The target is an HxlR-family transcriptional regulator from Bacteroidales.

Target sequence: MENQCDKKAFYFQDRVYNCSLNLAIELIGGKWKPMMIYHLKDGALRSSDLQRAMGDISNKMFTQAARELERSNLIERIIYPVIPPKVEYKLTQLGESALPIVLHLADWGAMVSEEHPGNS

Starting nanobody, numbered sequentially: QVQLQESGGGSVQPGGSLTLSCAASGYISSLVANGWFRQAPGKENEGVAAIDVRRGTATYADSVKGRFTISRDNAKDTVYLRMNSLKPEDTAIYYCASIEDDDDDNDEILYWGQGTQVTVSS

Structure prediction before any mutation:
């Protein structure tokens, strides 16, 4: 599929984008959404475990990232009727398709760090 | 205070049907799901069903799969449990519940109501 900007419209759900990169950034861009996808790479995690794995994220930012990814059908929430209650997140099929891109971002970050280490 | 008011309990013959209702309001934190839990005589509380409030996705305990259906009317803040093919083992007090996110650590908290008795006997 050809990546084109300003040449045709790209559609996802009820939205239109002038560039496939704009669509991609809306789906997985920002600080926390790619991190969430990354930490679900090995399967479903409880909400608290996923948040802990993501480090310094606030509850507000965690909830926002999860809701955005869920709304875009990249993750799904599973709620178990057990005591104590259990809520998990996992990647959907579409979310799984984004994982190689997220891993590529991580590889590029490692290369940048290696070439520009700064003070240490 | 969360308010969870169950109704629709009663006595029924084996193989019969009942539908439980729950008026739910006053959630303390962020609502994740509504659910039904039960306690049979001499047993611990067990989960029966839960419904995700955002997507409407339901999950069930294995013992009730295919026989019970949970649903939610978002406009009325009402939760239902339709129970078919009832067995004597289903005799219990049934509790409507909310599953809510704790604001501080994103842990899930369970609140439940007073319960309604369901009795399945011949």
């Amino acid at each position: 599929m050809e990546n084109q900007c300003d040449k045709k419209a790209f559609y996802f759900q009820d939205r239109v984008y002038n560039c496939s990169l704009n669509l991609a950034i809306e789906l997985i861009g920002g600080k926390w959404k790619p991190m969430m996808i990354y930490h679900l790479k090995d399967g479903a995690l409880r909400s608290s475990d996923l948040q802990r794995a993501m480090g310094d994220i606030s509850n507000k930012m965690f909830t926002q990232a999860a809701r955005e990814l869920e709304r875009s059908n990249l993750i799904e929430r599973i709620i178990y009727p057990v005591i104590p209650p259990k809520v998990e997140y996992k990647l959907t099929q579409l979310g799984e398709s984004a994982l190689p891109i997220v891993l590529h971002l991580a590889d590029w970050g490692a290369m940048v760090s290696e070439e520009h280490p700064g003070n240490s | 205070q969360v308010q969870l008011q169950e109704s629709g309990g009663g006595s029924v013959q084996p193989g019969g049907s009942l539908t439980l209702s729950c008026a739910a309001s006053g959630y303390i934190s962020s609502l994740v799901a509504n659910g039904w839990f039960r306690q049979a005589p001499g047993k611990e509380n067990e989960g029966v069903a839960a419904i995700d409030v955002r997507r409407g996705t339901a999950t069930y305990a294995d013992s009730v799969k295919g026989r019970f259906t949970i649903s939610r009317d978002n406009a009325k803040d009402t939760v239902y449990l339709r129970m078919n093919s009832l067995k004597p083992e289903d005799t219990a007090i049934y509790y409507c519940a909310s599953i809510e996110d704790d604001d501080d650590d994103n842990d899930e908290i369970l609140y439940w109501g007073q319960g309604t008795q369901v009795t399945v006997s011949s």

All structures, and each edit's effect on binding, are computed rather than measured.

## Round 1

The binder's CDR3 changes D to K at position 102, D to L at 104 and E to Q at 108. D102 has no stable partner, D104's backbone hydrogen-bonds to target N59, and E108 rests against target P85 and V87.

The modelled interaction gets much weaker. No reliable complex emerges to show why.

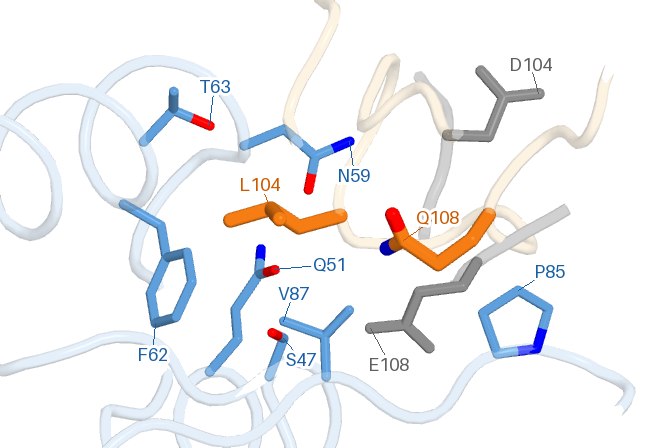
Edits at 104 and 108 (old side chains gray, new orange) near target N59, P85 and V87 (blue). Only one of the repeated predictions is pictured each time, with dashes for its possible hydrogen bonds; the discussion ignores those that don't recur across predictions.

## Round 2

The edits are R to Y at position 54, R to G at 55 and I to P at 109. Both CDR2 arginines engage target E70, while I109 grazes target P85.

This is predicted to weaken binding greatly. The binder cannot be placed reliably, leaving the cause open.

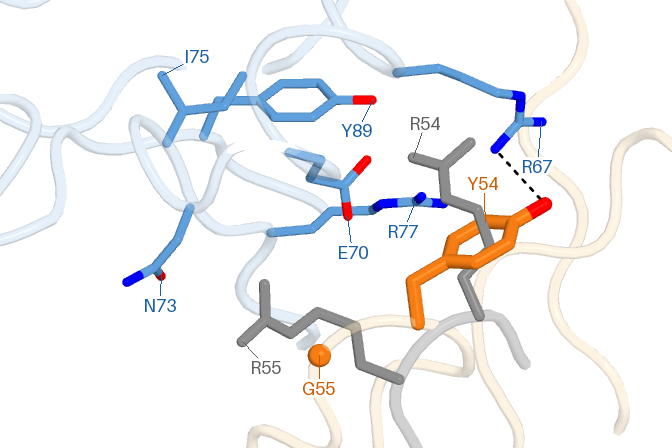
Edits at 54 and 55 near target R67, E70 and R77.

## Round 3

This round changes D to E at position 52, I to V at 99 and D to Y at 104. D52 salt-bridges target R77, I99 touches target P85, and D104 bonds to target N59.

The variant comes out behind in the prediction. The new residues touch those same partners, but the binder shifts and its salt bridges to target R77 and E70 disappear, which may explain the loss.

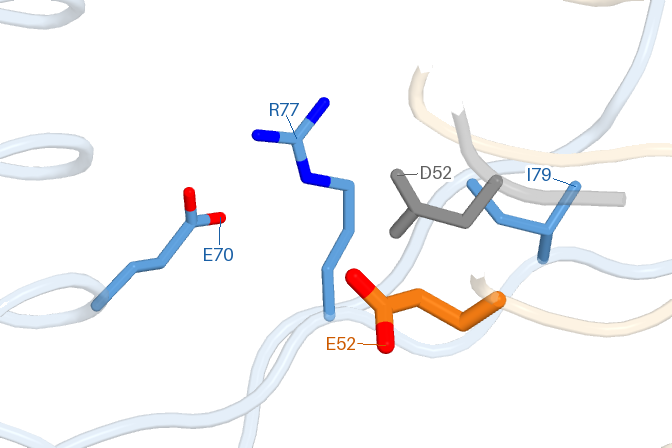
D to E at position 52 near target E70, R77 and I79.

## Round 4

The binder takes R to L at position 55, T to Y at 59 and N to M at 106. The old residues hydrogen-bond to the target's E70 backbone, I79 backbone and Q51, respectively.

The predicted effect is strongly negative. Losing polar anchors may contribute, though there is no dependable structure to check.

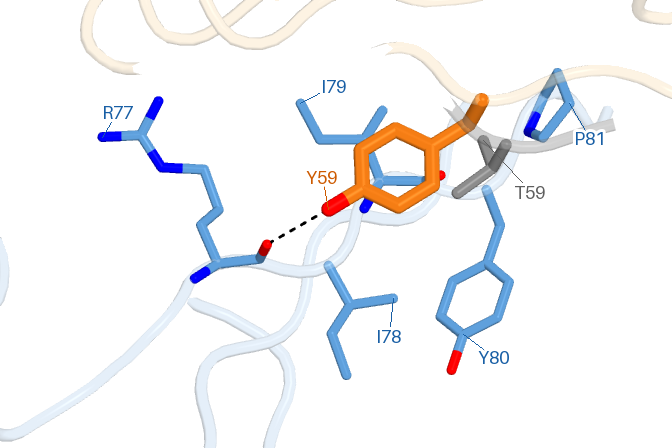
T to Y at position 59 beside target I78, I79 and Y80.

## Round 5

CDR2 changes A to W at position 50, V to D at 53 and R to L at 54. A50 touches target P81, V53 has no steady partner, and R54 pairs with target E70.

The variant is expected to be a weaker binder. Its placement is uncertain, but tryptophan may be too bulky for alanine's space.

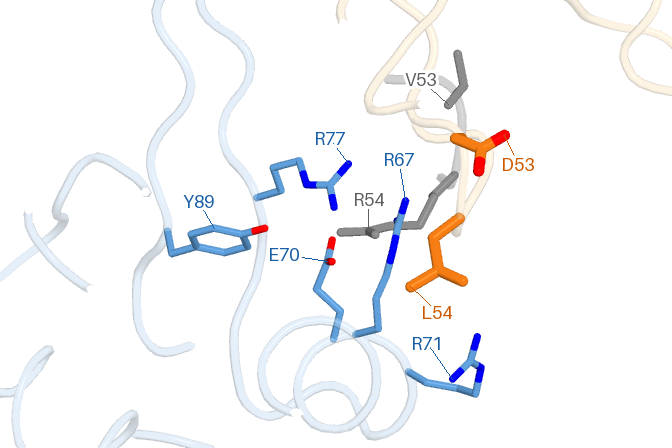
Edits at 53 and 54 near target R67, E70 and R71.

## Round 6

The edits are L to I at position 31, D to T at 52 and R to Y at 54. L31, in CDR1, makes no lasting contact. D52 pairs with target R77 but lies near target E70; R54 pairs with that glutamate but lies near target R67 and R77.

The modelled interaction gets stronger, and this becomes the parent. I31 stays unengaged, T52 touches target I79, and Y54 lies against target E70 and R71. Binder R55 and T57 now reach target E76. Neutral residues probably relieve repulsion in this mixed-charge patch, although round 2 shows that Y54 does not guarantee a gain.

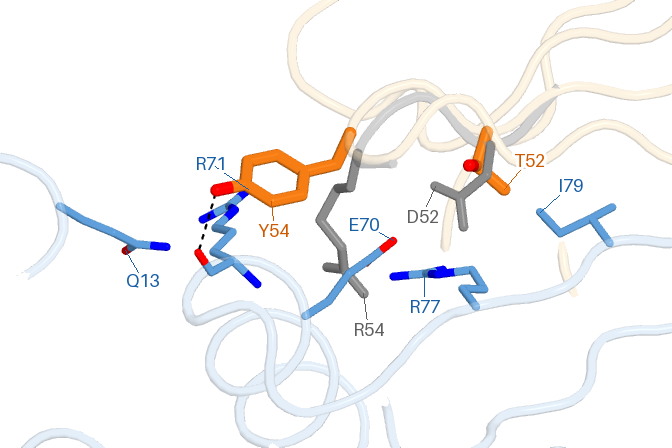
Edits at 52 and 54 near target E70, R71 and I79, with the old binder overlaid on the new pose.

## Round 7

Next come V to I at position 32, D to S at 102 and E to L at 108. V32 touches target R77, D102 brushes target T63, and E108 salt-bridges target R77 while touching target V87.

These edits are predicted to strengthen binding and are carried forward. I32 meets target I79, S102's backbone bonds to target R67, and L108 sits on target P85. Matching nonpolar surfaces may outweigh the lost salt bridge.

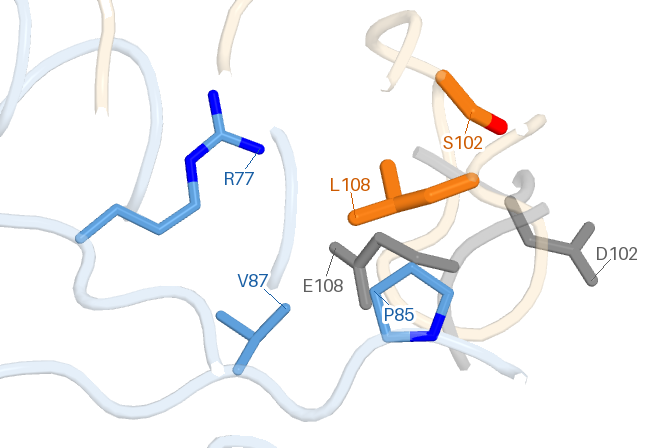
Edits at 102 and 108, with target R77, P85 and V87.

## Round 8

This round changes R to A at position 55, T to L at 59 and L to H at 110. R55 hydrogen-bonds to target N73 and T59 to the target's I79 backbone, while L110 touches target P85.

The predicted effect is negative. L59 rests on target I78 and Y80, but the binder shifts and H110 finds no steady partner. Losing both hydrogen bonds is a plausible cost.

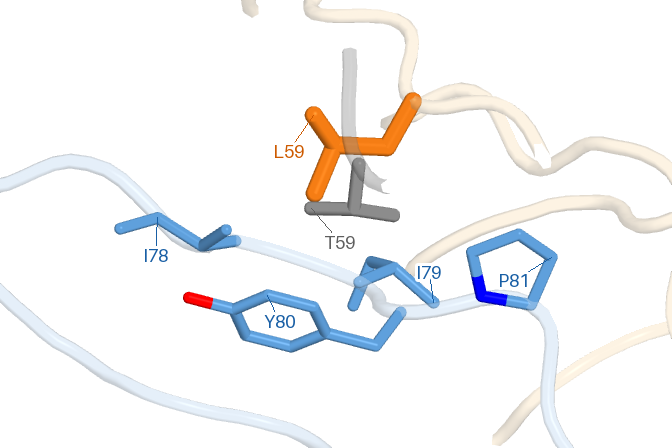
T to L at position 59 beside target I78, I79 and Y80.

## Round 9

CDR3 changes E to S at position 100, D to N at 103 and D to T at 105. E100 is unengaged, D103's backbone bonds to target T63, and D105's contacts include salt bridges to target R67 and R77.

The variant comes out ahead in the prediction and becomes the parent. S100 stays free, N103 forms a backbone-to-backbone bond with target K60, and T105 only skims target N59. Binder D101 now pairs with both arginines, suggesting that one well-placed acid is enough.

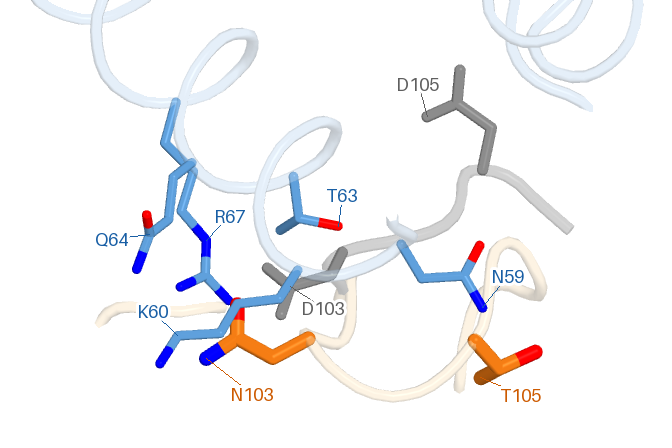
Edits at 103 and 105 near target N59, K60 and R67, with the old binder overlaid on the new pose.

## Round 10

The edits are R to N at position 55, D to N at 101 and L to M at 108. R55 salt-bridges target E76, D101 pairs with target R67 and R77, and L108 covers target P85 and V87.

A much weaker binder is expected. N55 makes only glancing contact, N101's backbone bonds to target R67, and M108 keeps only target V87. Neutral amides cannot replace the salt bridges, a likely cause.

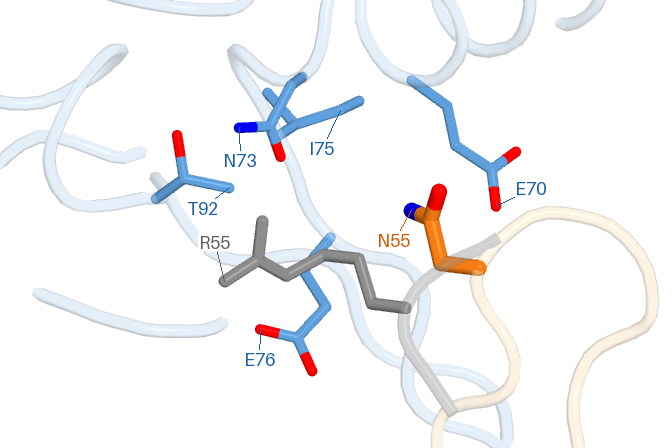
R to N at position 55 near target E70, N73 and E76.

## Round 11

The binder takes S to F at position 29, R to E at 55 and L to I at 108. S29 grazes target R71, R55 engages target N73, E76 and T92, and L108 covers target P85 and V87.

The variant falls far behind in the prediction. I108 keeps both partners, but F29 and E55 hold none. Reversing the charge beside target E76 probably contributes.

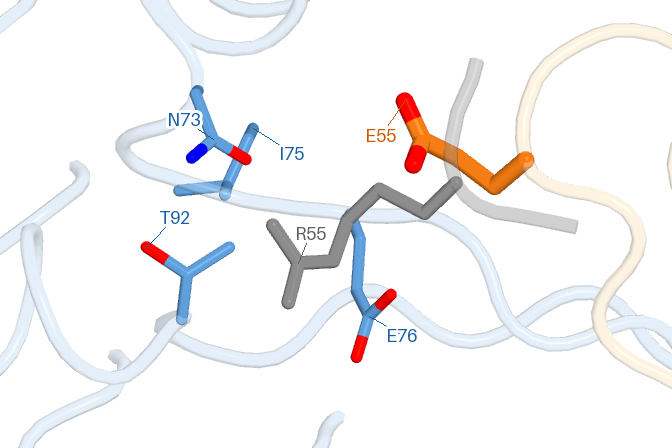
R to E at position 55 near target N73, E76 and T92.

## Round 12

This round changes T to W at position 59, D to Y at 101 and L to F at 110. The old residues contact the target's I79 backbone, R67/R77 pair and P85, respectively.

Binding is predicted to weaken sharply. Without a trustworthy structure, crowding and lost charge pairing remain guesses.

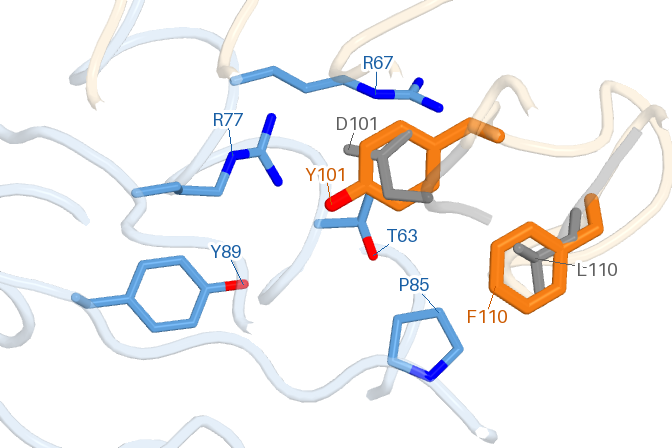
Edits at 101 and 110, overlaid on the parent's pose, near target R67, R77 and P85.

## Round 13

The edits are Y to F at position 54, S to D at 102 and N to E at 103. Y54 hydrogen-bonds to target R71, while the backbones of S102 and N103 bond to target T63 and K60.

Predicted binding is about unchanged, so the parent stays. F54 still lies against target E70 and R71, suggesting the hydroxyl is dispensable. E103 keeps its backbone bond and salt-bridges target R67, perhaps offsetting the bond lost at binder position 102.

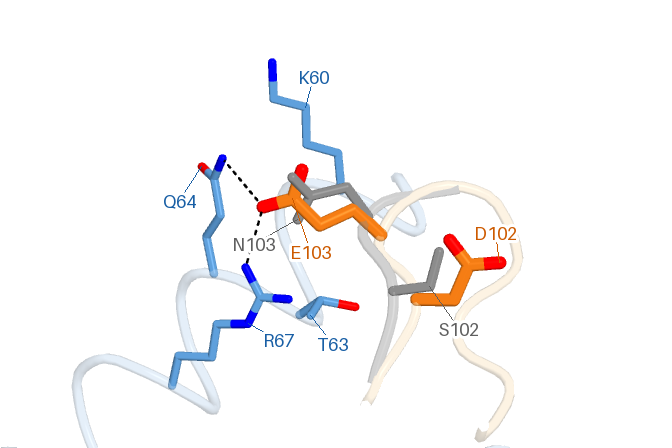
Edits at 102 and 103 near target K60, T63, Q64 and R67.

## Round 14

Here Y to F at position 54 accompanies D to S at 101 and L to V at 110. Y54 contacts target E70 and R71, D101 pairs with target R67 and R77, and L110 touches target P85.

The modelled interaction gets far weaker. F54 and V110 keep their packing, so the salt bridges missing from S101 are the likeliest explanation.

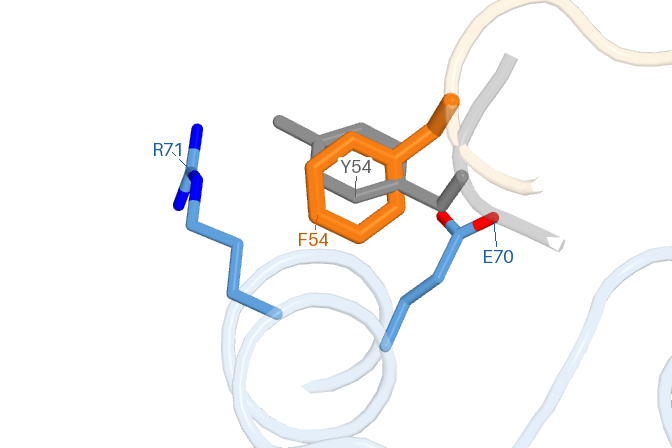
Y to F at position 54 beside target E70 and R71.

## Round 15

CDR3 changes S to E at position 102, N to R at 103 and D to L at 104. The old residues' backbones bond to target T63, K60 and N59, respectively.

The predicted effect is large and negative. All three bonds vanish, though L104 touches target K60. The new side chains may favor a different loop shape.

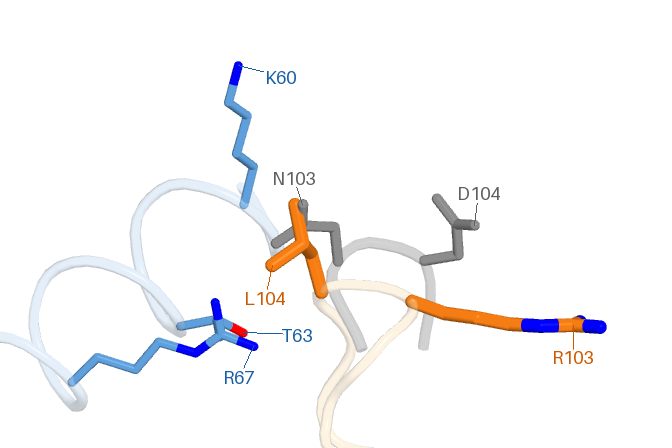
Edits at 103 and 104 near target K60, T63 and R67, with the old binder overlaid on the new pose.

## Round 16

The edits are S to G at position 29, A to F at 33 and D to P at 104. S29 brushes target R71, A33 sits against target I79, and D104's backbone bonds to target N59.

The variant is expected to bind much more weakly. No reliable arrangement emerges; phenylalanine might crowd the interface, or proline distort CDR3.

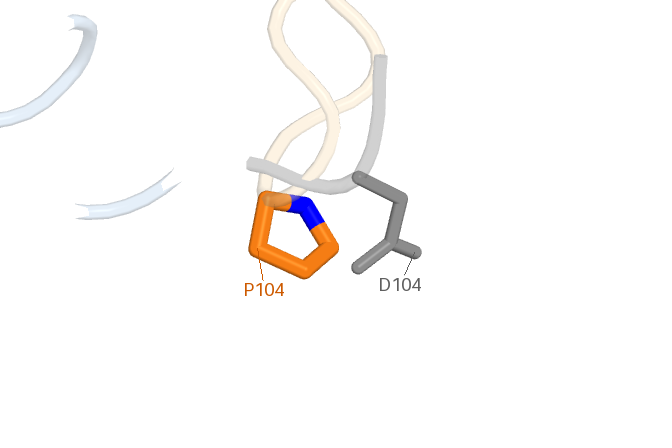
D to P at position 104, with no target residue close enough to draw.

## What the predictions favor

The best design combines the edits of rounds 6, 7 and 9 and is predicted to bind far more strongly than the starting nanobody.

Final sequence: QVQLQESGGGSVQPGGSLTLSCAASGYISSIIANGWFRQAPGKENEGVAAITVYRGTATYADSVKGRFTISRDNAKDTVYLRMNSLKPEDTAIYYCASISDSNDTNDLILYWGQGTQVTVSS

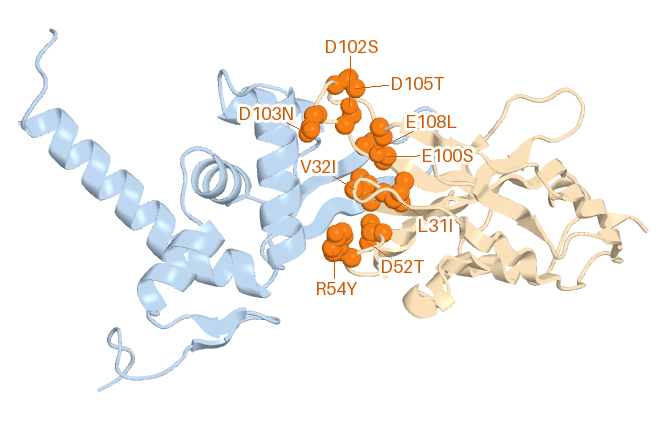
The final complex, with the target pale blue, the binder pale orange and changed side chains as orange spheres.

Because edits come in groups, individual preferences are inferences. The predictions favor two charged anchors on the binder: R55 facing target E76, and D101 facing target R67 and R77. Nearby, they favor a small neutral residue at binder position 52 and an aromatic ring at 54, against the target helix carrying E70 and R71.

Nonpolar contacts pair the binder's small A33 and A50 with target I79, framework F37 with target I83, and L108 and L110 with the target's P85 region. Binder T59 hydrogen-bonds to the target's I79 backbone, while the backbone of binder residues 102–104 holds target T63, K60 and N59.

The predictions argue against removing either charged anchor, adding bulk at binder positions 33, 50 or 59, or replacing binder D104 or L110: every tested combination that does so comes out behind.